# Changing an antibody Fv against a halobacterial winged helix-turn-helix regulator

The target was a winged helix-turn-helix transcriptional regulator from Halobacteria, possibly one domain of it: MNDGPEVAALAAVLEDDCARTILVATREDALSVSELADACGVSEPTVYRRLETLRERDLIEERTRFDADGHHHGVFTASVERVAFRIAADGVDVEIARRSSMADRFTDIVEGL

The starting Fv, numbered sequentially along each chain: VH: QVQLVQSGAEVKKPGSSVKVSCKASGGTFSEYDFSWVRQAPGQGLEWMGWIMVYYSVTNYAQKFQGRVIITADESSNTAYMELNSLKSEDTAVYYCAKEKFAIVFDPDPTSEIFFDIWGQGTMVTVSS VL: DIVLTQTPLSLPVSLGDQASISCRSSQSVSVGFYNNGVHWYLQKPGQSPKLLIYKISNRFSGVPDRFSGSGSGTDFTLKISRVEAEDLGVYFCSQLSNDEHWTFGAGTKLELK

The predicted pose of the binder on its target:
């Protein structure tokens, strides 16, 4: 039985427009909070609230990036590629396909050489 | 059980600054969001700002923008509020309060966001 | 910022009376995934505020069932079915805006006649 609170909570988190915009924008790119705020058309505190929710569900990853001045800041990438809801005999099931970690993707490239 | 213990009372002169501490015990400090709320004698509650410790990000009430600095030190599990350019109108009890944030299901999924734990308060008196 | 207007500001009662406190918001405070409506706090003399009712109508742990909250949109109410001496103090409503700013009502002092 997979239609309990976890399925409903995930669906409710993904119902939020800003949360979905964050996940889409960070699918291929690592973006800062200021870039995400621009993409969502909301304030940075609002973005941080969404990031808190996404992190709790393991849908987002944070990484550190250095700029040319040697300062660093957080950038975010989606850790999820696909969320699928399946209607089964015993209820609703959810499947999450996650992106490979950057380390795993780097290893695959090197070994393919 | 989370507990918040604040620094002791302070008497300050106009034009100076005050820095109030709020030490948290119990739980995981990096997961906490703290607000600072003040109460002038005989008056109501006035929200000053909050900090999300995990991201080290602050949000301030417009009235205090430019005068308040909220910080957190994970090594000491302590949040701080500094108020600059003090005036007699800043005489108040200053509270730290921990936000509770959770996703709950009952019956529809929703978030819960409220102040569940308050510090004991710190009296700051600004007088000549 | 959203202004919360509490009425009355002072509420003299006798023990055993029913009490009713109003909180009106300057804008609709909708209950949704990130919106919690209003919360109610009680500050007893010489003490810190303590959470009483959250998300309009939910009693916090240890709060007696003589306390109830209701409302929607811009109009919210806290009721005490039978006032006891331990209920005396100042009641505050609060809300969190879409910009992640907290505001409080001015407070209602529940006091003996």
């Amino acid at each position: 039985m997979n239609d309990g609170p976890e399925v409903a909570a995930l669906a409710a988190v993904l119902e939020d427009d800003c949360a979905r915009t964050i996940l889409v924008a960070t699918r291929e790119d690592a973006l800062s909070v200021s870039e995400l705020a621009d993409a969502c058309g909301v304030s940075e505190p609002t973005v941080y609230r969404r990031l808190e929710t996404l992190r709790e569900r393991d849908l987002i990853e944070e990484r550190t990036r250095f700029d040319a001045d040697g300062h660093h800041h957080g950038v975010f990438t989606a850790s999820v590629e696909r969320v699928a809801f399946r209607i089964a005999a015993d209820g609703v099931d959810v499947e999450i396909a996650r992106r490979s970690s950057m380390a795993d993707r780097f290893t695959d490239i090197v070994e393919g050489l | 059980q989370v507990q918040l213990v604040q620094s002791g009372a302070e008497v300050k002169k106009p034009g100076s600054s005050v820095k109030v501490s709020c030490k948290a015990s119990g739980g995981t400090f990096s997961e906490y969001d703290f607000s600072w709320v003040r109460q002038a004698p005989g008056q109501g509650l006035e929200w000053m700002g909050w900090i999300m410790v995990y991201y080290s990000v602050t949000n301030y009430a417009q009235k205090f923008q430019g005068r308040v600095i909220i910080t957190a030190d994970e090594s000491s599990n302590t949040a701080y509020m500094e108020l600059n350019s003090l005036k007699s109108e800043d005489t108040a009890v200053y509270y730290c309060a921990k936000e509770k944030f959770a996703i709950v299901f009952d019956p529809d999924p929703t978030s819960e966001i409220f102040f569940d734990i308050w510090g004991q308060g710190t009296m700051v008196t600004v007088s000549s | 910022d959203i202004v919360l207007t509490q009425t009355p500001l002072s509420l003299p009662v006798s023990l055993g009376d029913q009490a009713s406190i109003s909180c009106r918001s300057s804008q609709s405070v909708s209950v949704g995934f990130y919106n919690n409506g209003v919360h109610w706090y009680l500050q007893k003399p010489g003490q810190s505020p303590k959470l009483l009712i959250y998300k309009i109508s939910n009693r916090f742990s240890g709060v007696p069932d003589r306390f109830s909250g209701s409302g929607s949109g811009t109009d919210f109410t806290l009721k005490i079915s039978r006032v006891e001496a331990e209920d005396l103090g100042v009641y505050f409503c609060s809300q969190l805006s879409n910009d992640e700013h907290w505001t409080f009502g001015a407070g209602t002092k529940l006091e003996l006649k």

All structures and binding effects here were predicted by a model, and none is an experimental finding.

1. The first step combined heavy I103L and light F33A. Heavy I103, in CDR-H3, had only grazed target A9, T53, E56 and R57, while light F33, in CDR-L1, lay against target A12 and V13. The pair shifted predicted binding favorably, and this design became the incumbent, the best so far. Heavy L103 packed against target A9 and T53, light A33 kept only A12, and light E100 gained a salt bridge to target R50. Neither change could be credited alone.

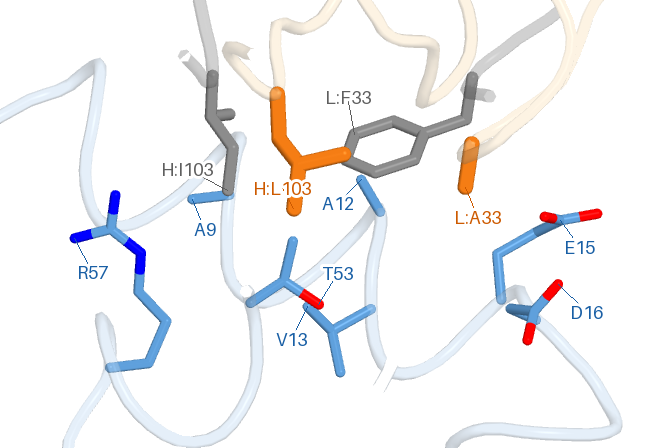
Heavy I103L and light F33A near target A9, A12, V13 and T53, with old side chains gray, new ones orange and target residues blue. Each close-up shows one of several predicted models, with close polar atoms joined by dashes; the description keeps to bonds found in a majority of the models.

2. Light Y34F removed the hydroxyl from a CDR-L1 ring that rested on target D16, R49, R50 and T53 and hydrogen-bonded to T53. With this change, predicted affinity stayed about where it was, and the incumbent remained. Phenylalanine kept the packing without the hydrogen bond, suggesting that the ring mattered more than its hydroxyl.

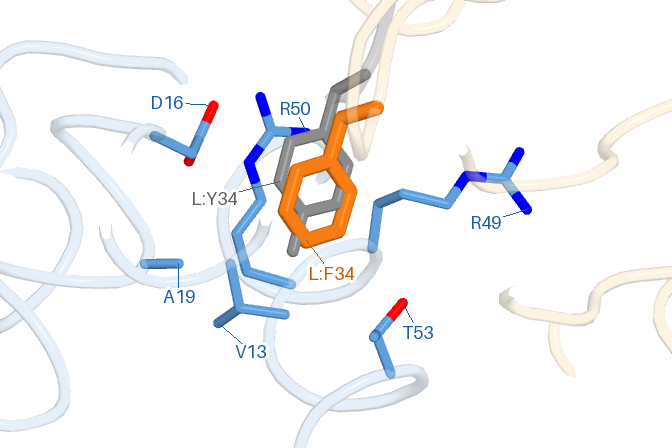
Light Y34F beside target D16, R49, R50 and T53.

3. Heavy Y55H replaced a CDR-H2 tyrosine that packed against target Y48 and F76 and hydrogen-bonded to target R55. The change seemed unfavorable to modelled binding and was dropped. The model could not place the variant confidently, but a smaller, more polar ring plausibly covered this aromatic patch less well.

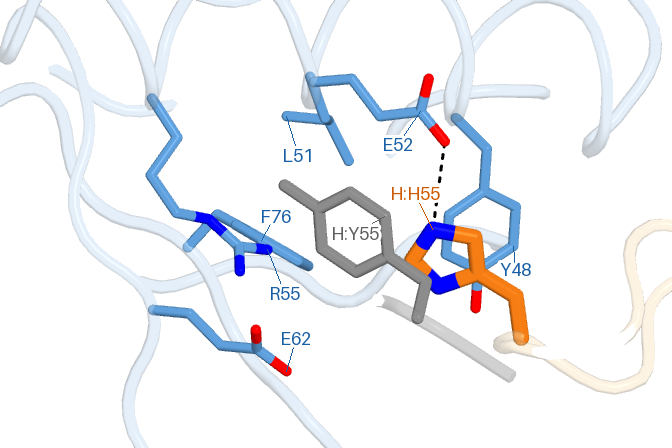
Heavy Y55H with target Y48, R55 and F76.

4. Light D99I altered a CDR-L3 aspartate that just brushed target S43, P45 and T46. The prediction classed it as affinity-neutral, and it was not kept. The isoleucine packed against target R49, but neighboring light E100 lost its packing and its salt bridge to that arginine, so gains and losses may have cancelled.

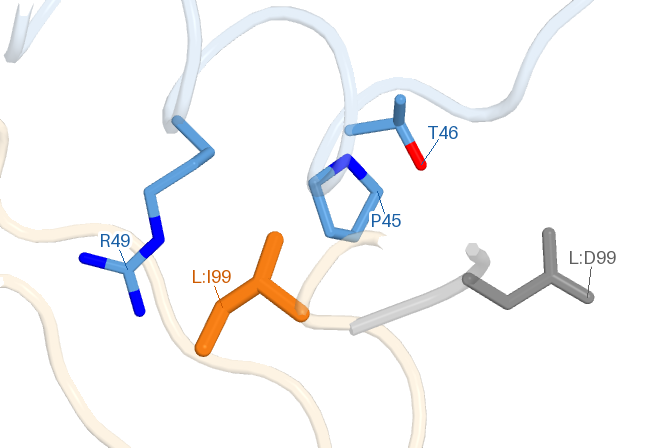
Light D99I near target P45, T46 and R49, with the old binder laid onto the new pose.

5. Heavy Y54R exchanged a CDR-H2 tyrosine that leaned on target R55. In the model, the variant underperformed the incumbent and was set aside. No reliable pose emerged, though trading a ring for a positive charge beside another arginine could well have caused repulsion.

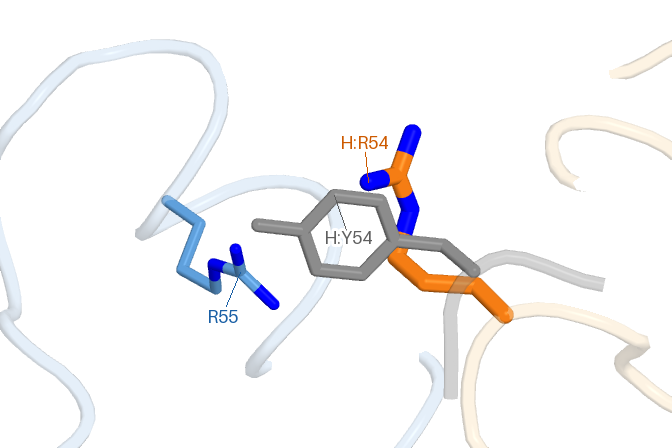
Heavy Y54R next to target R55.

6. Heavy Y55D returned to the tyrosine that contacted target Y48, F76 and R55. Per the model, it probably lowered affinity by a large margin, and the tyrosine stayed. The pose was again uncertain. Aspartate might have paired with target R55, but it offered no ring and brought a charge near target E52 and E62. Together with histidine, it suggested that this site wanted a large aromatic side chain.

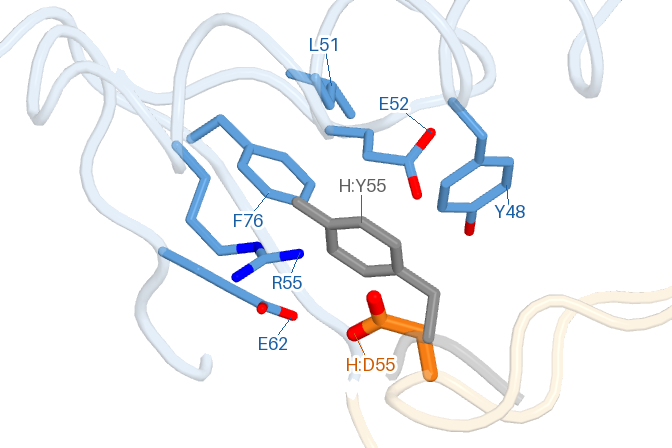
Heavy Y55D near target Y48, E52, R55, E62 and F76, with the variant laid onto the earlier pose.

7. Heavy L103P replaced the leucine that packed against target A9 and T53. Placed in the incumbent, it moved predicted binding in a favorable direction and was carried forward. Proline barely reached target E56, while heavy F101 moved from target R49 and T53 to E52 and E56, and heavy I113 packed against target R49. Because proline restricts the backbone, the benefit may have come from the shape of CDR-H3.

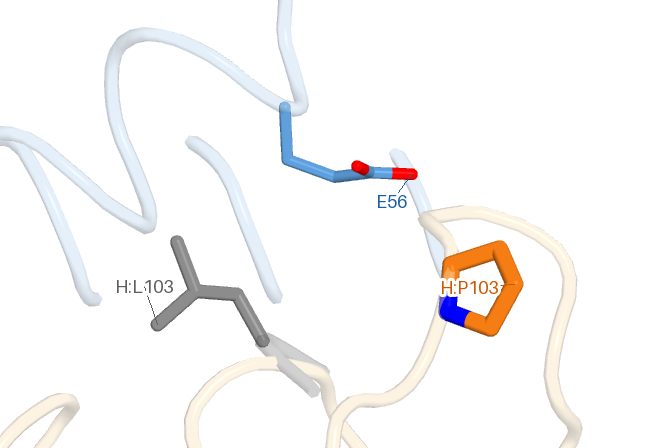
Heavy L103P near target E56, with the old binder laid onto the new pose.

8. Heavy F101V shrank the CDR-H3 residue now resting on target E52 and E56. Computed affinity was essentially unchanged, and the incumbent stood. Valine made no lasting contact with the target, which implied that the ring's packing on these acidic residues was worth little.

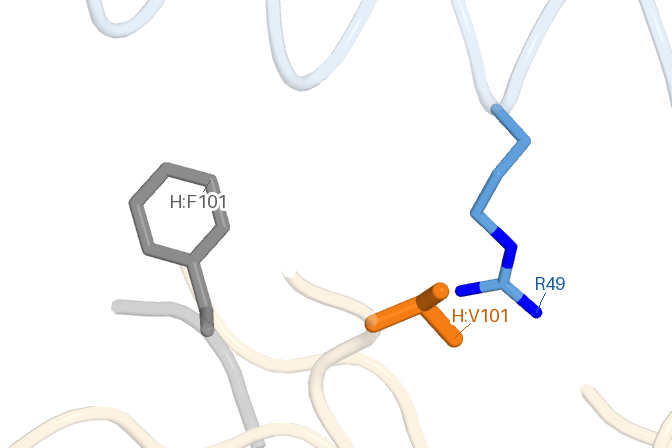
Heavy F101V near target R49, with the old binder laid onto the new pose.

9. Light L96R changed a CDR-L3 leucine that scarcely touched target R49. It appeared inconsequential for predicted binding and was not adopted. The new arginine sat near the like charge of target R49, and heavy E31 lost its salt bridge to target R55. These contacts did not explain why the change was tolerated.

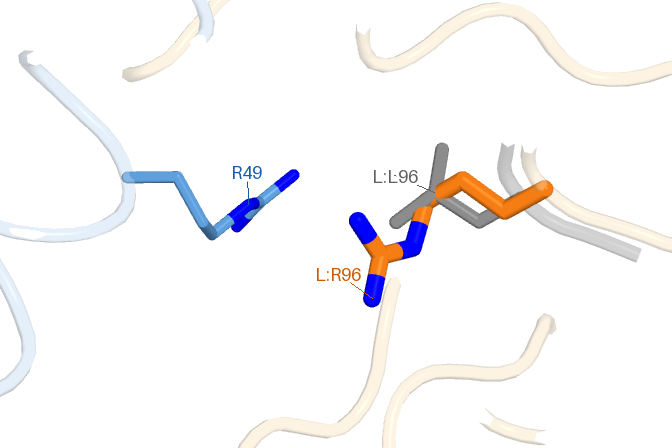
Light L96R beside target R49.

10. Light Y34E put a carboxylate in place of the ring lying across target D16, R49, R50 and T53. The model classed it as affinity-reducing, so it was discarded. Glutamate found no stable contact, the pose shifted, and light A33 left target A12. Since phenylalanine had been tolerated, losing the ring was the likely cause, perhaps compounded by repulsion from target E15 and D16.

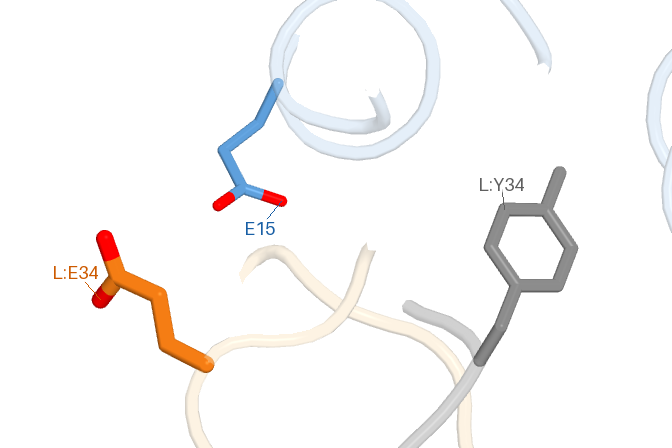
Light Y34E near target E15, with the old binder laid onto the new pose.

11. This step made heavy D33G/P103L. Heavy D33, in CDR-H1, had formed a salt bridge with target R49 while sitting near the like charge of target E52; heavy P103 had skimmed target E56. The variant was predicted to underperform the incumbent and was dropped. Glycine held no contact, leucine packed against target V13, T53 and R57, and heavy E31 and Y55 lost their polar bonds to target R55. Undoing the proline probably contributed, given step 7, but the glycine's share was unknown.

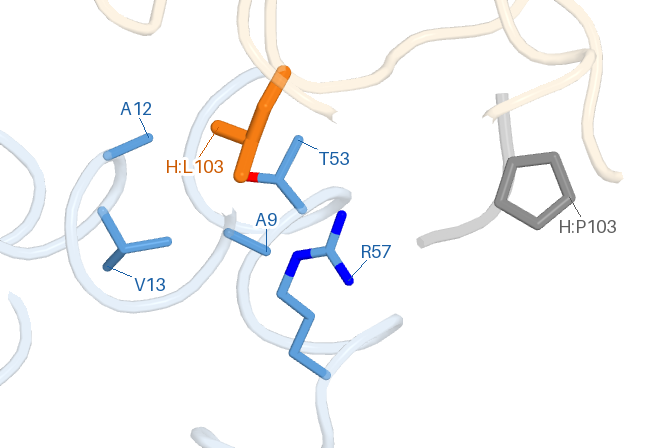
Heavy P103L near target V13, T53 and R57, with the old binder laid onto the new pose.

12. Heavy N59D/F105W changed a CDR-H2 asparagine packed against target P45 and a CDR-H3 phenylalanine that barely met target E6. According to the model, the pair probably lowered affinity, and neither change was kept. Aspartate still touched target P45, and tryptophan reached target A12. The contacts neither accounted for the loss nor showed which change caused it.

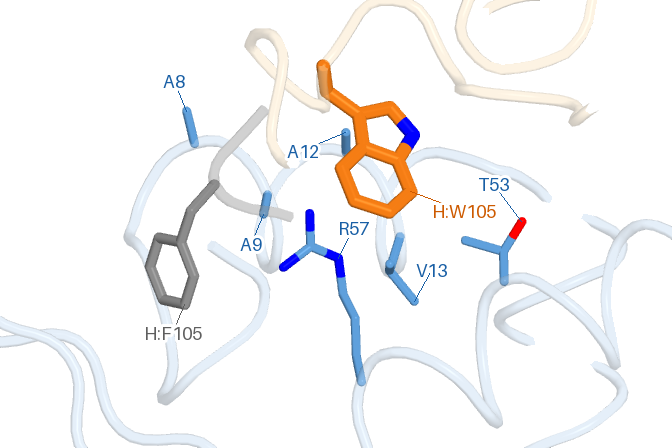
Heavy F105W near target A8, A9 and A12, with the old binder laid onto the new pose.

13. Heavy P103I restored the starting residue where proline had only a glancing contact with target E56. It shifted predicted binding unfavorably, and proline was retained. Isoleucine packed against target A9 and T53, heavy F101 returned to target R49 and T53, and heavy Y55 lost its packing on target E52. Both isoleucine and leucine touched more of the target than proline yet fared worse, again pointing to loop shape.

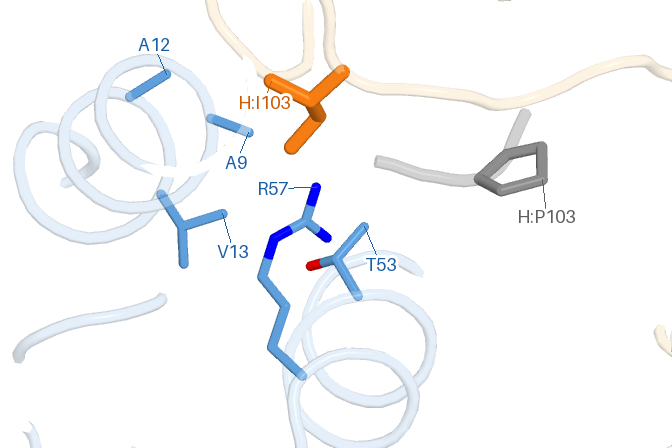
Heavy P103I near target A9 and T53, with the old binder laid onto the new pose.

14. Heavy S111I enlarged a CDR-H3 serine that only just reached target T53. With this change, predicted affinity rose, giving a new incumbent. Isoleucine packed against target V13 and T53, and the backbone of light A33 gained a hydrogen bond to target E15. The branched hydrocarbon probably covered nonpolar surface between two target helices that serine had left exposed.

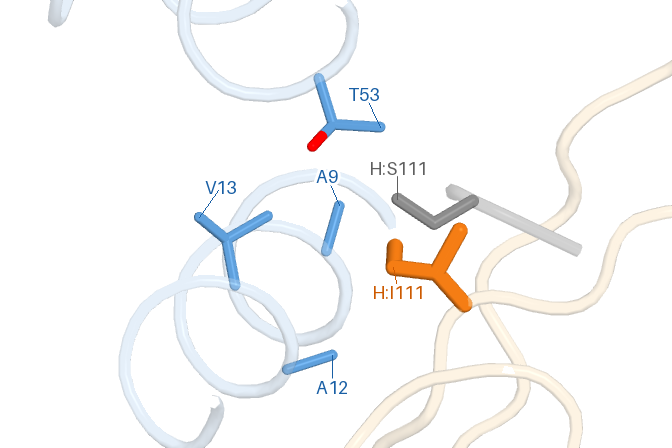
Heavy S111I near target A12, V13 and T53, with the old binder laid onto the new pose.

15. Light Y34F was tried in this newer background, where the tyrosine still lay on target D16, R49, R50 and T53 and hydrogen-bonded to T53. It seemed to make little difference to modelled binding, and tyrosine stayed. The ring kept its packing, supporting the earlier inference that the hydroxyl was dispensable.

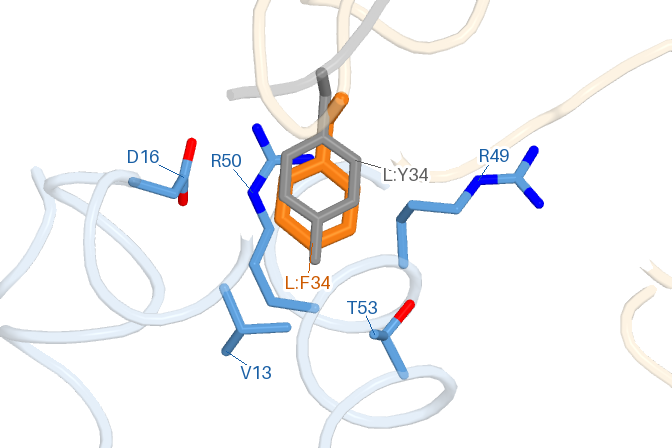
Light Y34F against target D16, R49, R50 and T53.

16. Heavy D33N neutralized the aspartate that formed a salt bridge with target R49 but lay close to target E52. The prediction classed it as affinity-enhancing, and it was kept. Asparagine gave up the salt bridge and hydrogen-bonded to target E52. Turning a repulsion into a hydrogen bond probably outweighed that loss, especially as heavy E99 and light E100 still paired with target R49.

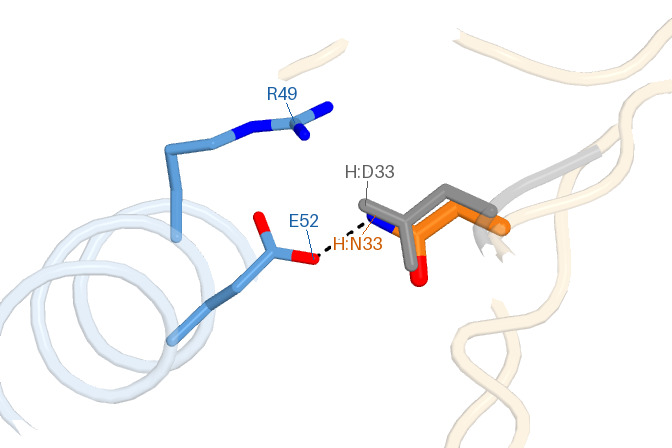
Heavy D33N with target R49 and E52.

The best design carried heavy D33N/I103P/S111I and light F33A. It was predicted to bind far better than the start, with moderate confidence in the modelled interface. Its sequence was: VH: QVQLVQSGAEVKKPGSSVKVSCKASGGTFSEYNFSWVRQAPGQGLEWMGWIMVYYSVTNYAQKFQGRVIITADESSNTAYMELNSLKSEDTAVYYCAKEKFAPVFDPDPTIEIFFDIWGQGTMVTVSS VL: DIVLTQTPLSLPVSLGDQASISCRSSQSVSVGAYNNGVHWYLQKPGQSPKLLIYKISNRFSGVPDRFSGSGSGTDFTLKISRVEAEDLGVYFCSQLSNDEHWTFGAGTKLELK

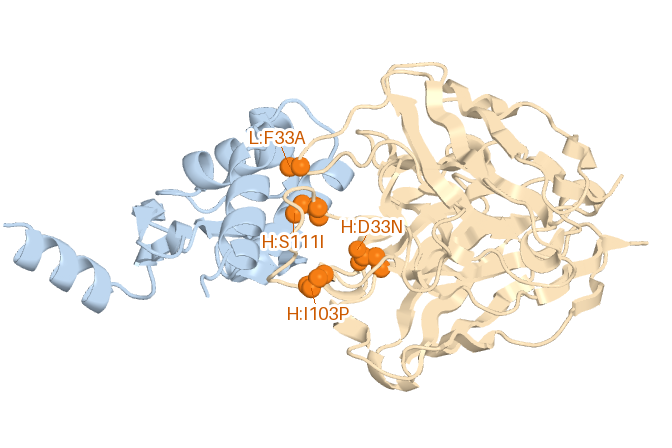
The whole final complex, with the target pale blue, the binder pale orange and the side chains that differ from the start as orange spheres.

The predictions favored a binder centered on the target helix running through P45 to R57. Aromatic rings appeared to carry the interface: heavy Y55 on target Y48 and F76, heavy Y54 on target R55, and tyrosine or phenylalanine at light 34 across target D16, R49, R50 and T53. Heavy W50, M52 and V57 added packing around target P45 and Y48, though they were never varied.

Among polar residues, the models retained acidic partners for target R49 (heavy E99 and light E100) and R55 (heavy E31), but preferred a neutral amide to an acid at heavy 33, beside target E52. In CDR-H3 they favored proline at heavy 103 and a hydrophobic side chain at heavy 111, which in the final model rested on target A12. Heavy 101, light 96 and light 99 tolerated the changes tried.

The predictions argued against replacing the three tyrosines with charged residues, putting histidine at heavy 55, or trading the proline for a larger aliphatic side chain merely to add contact.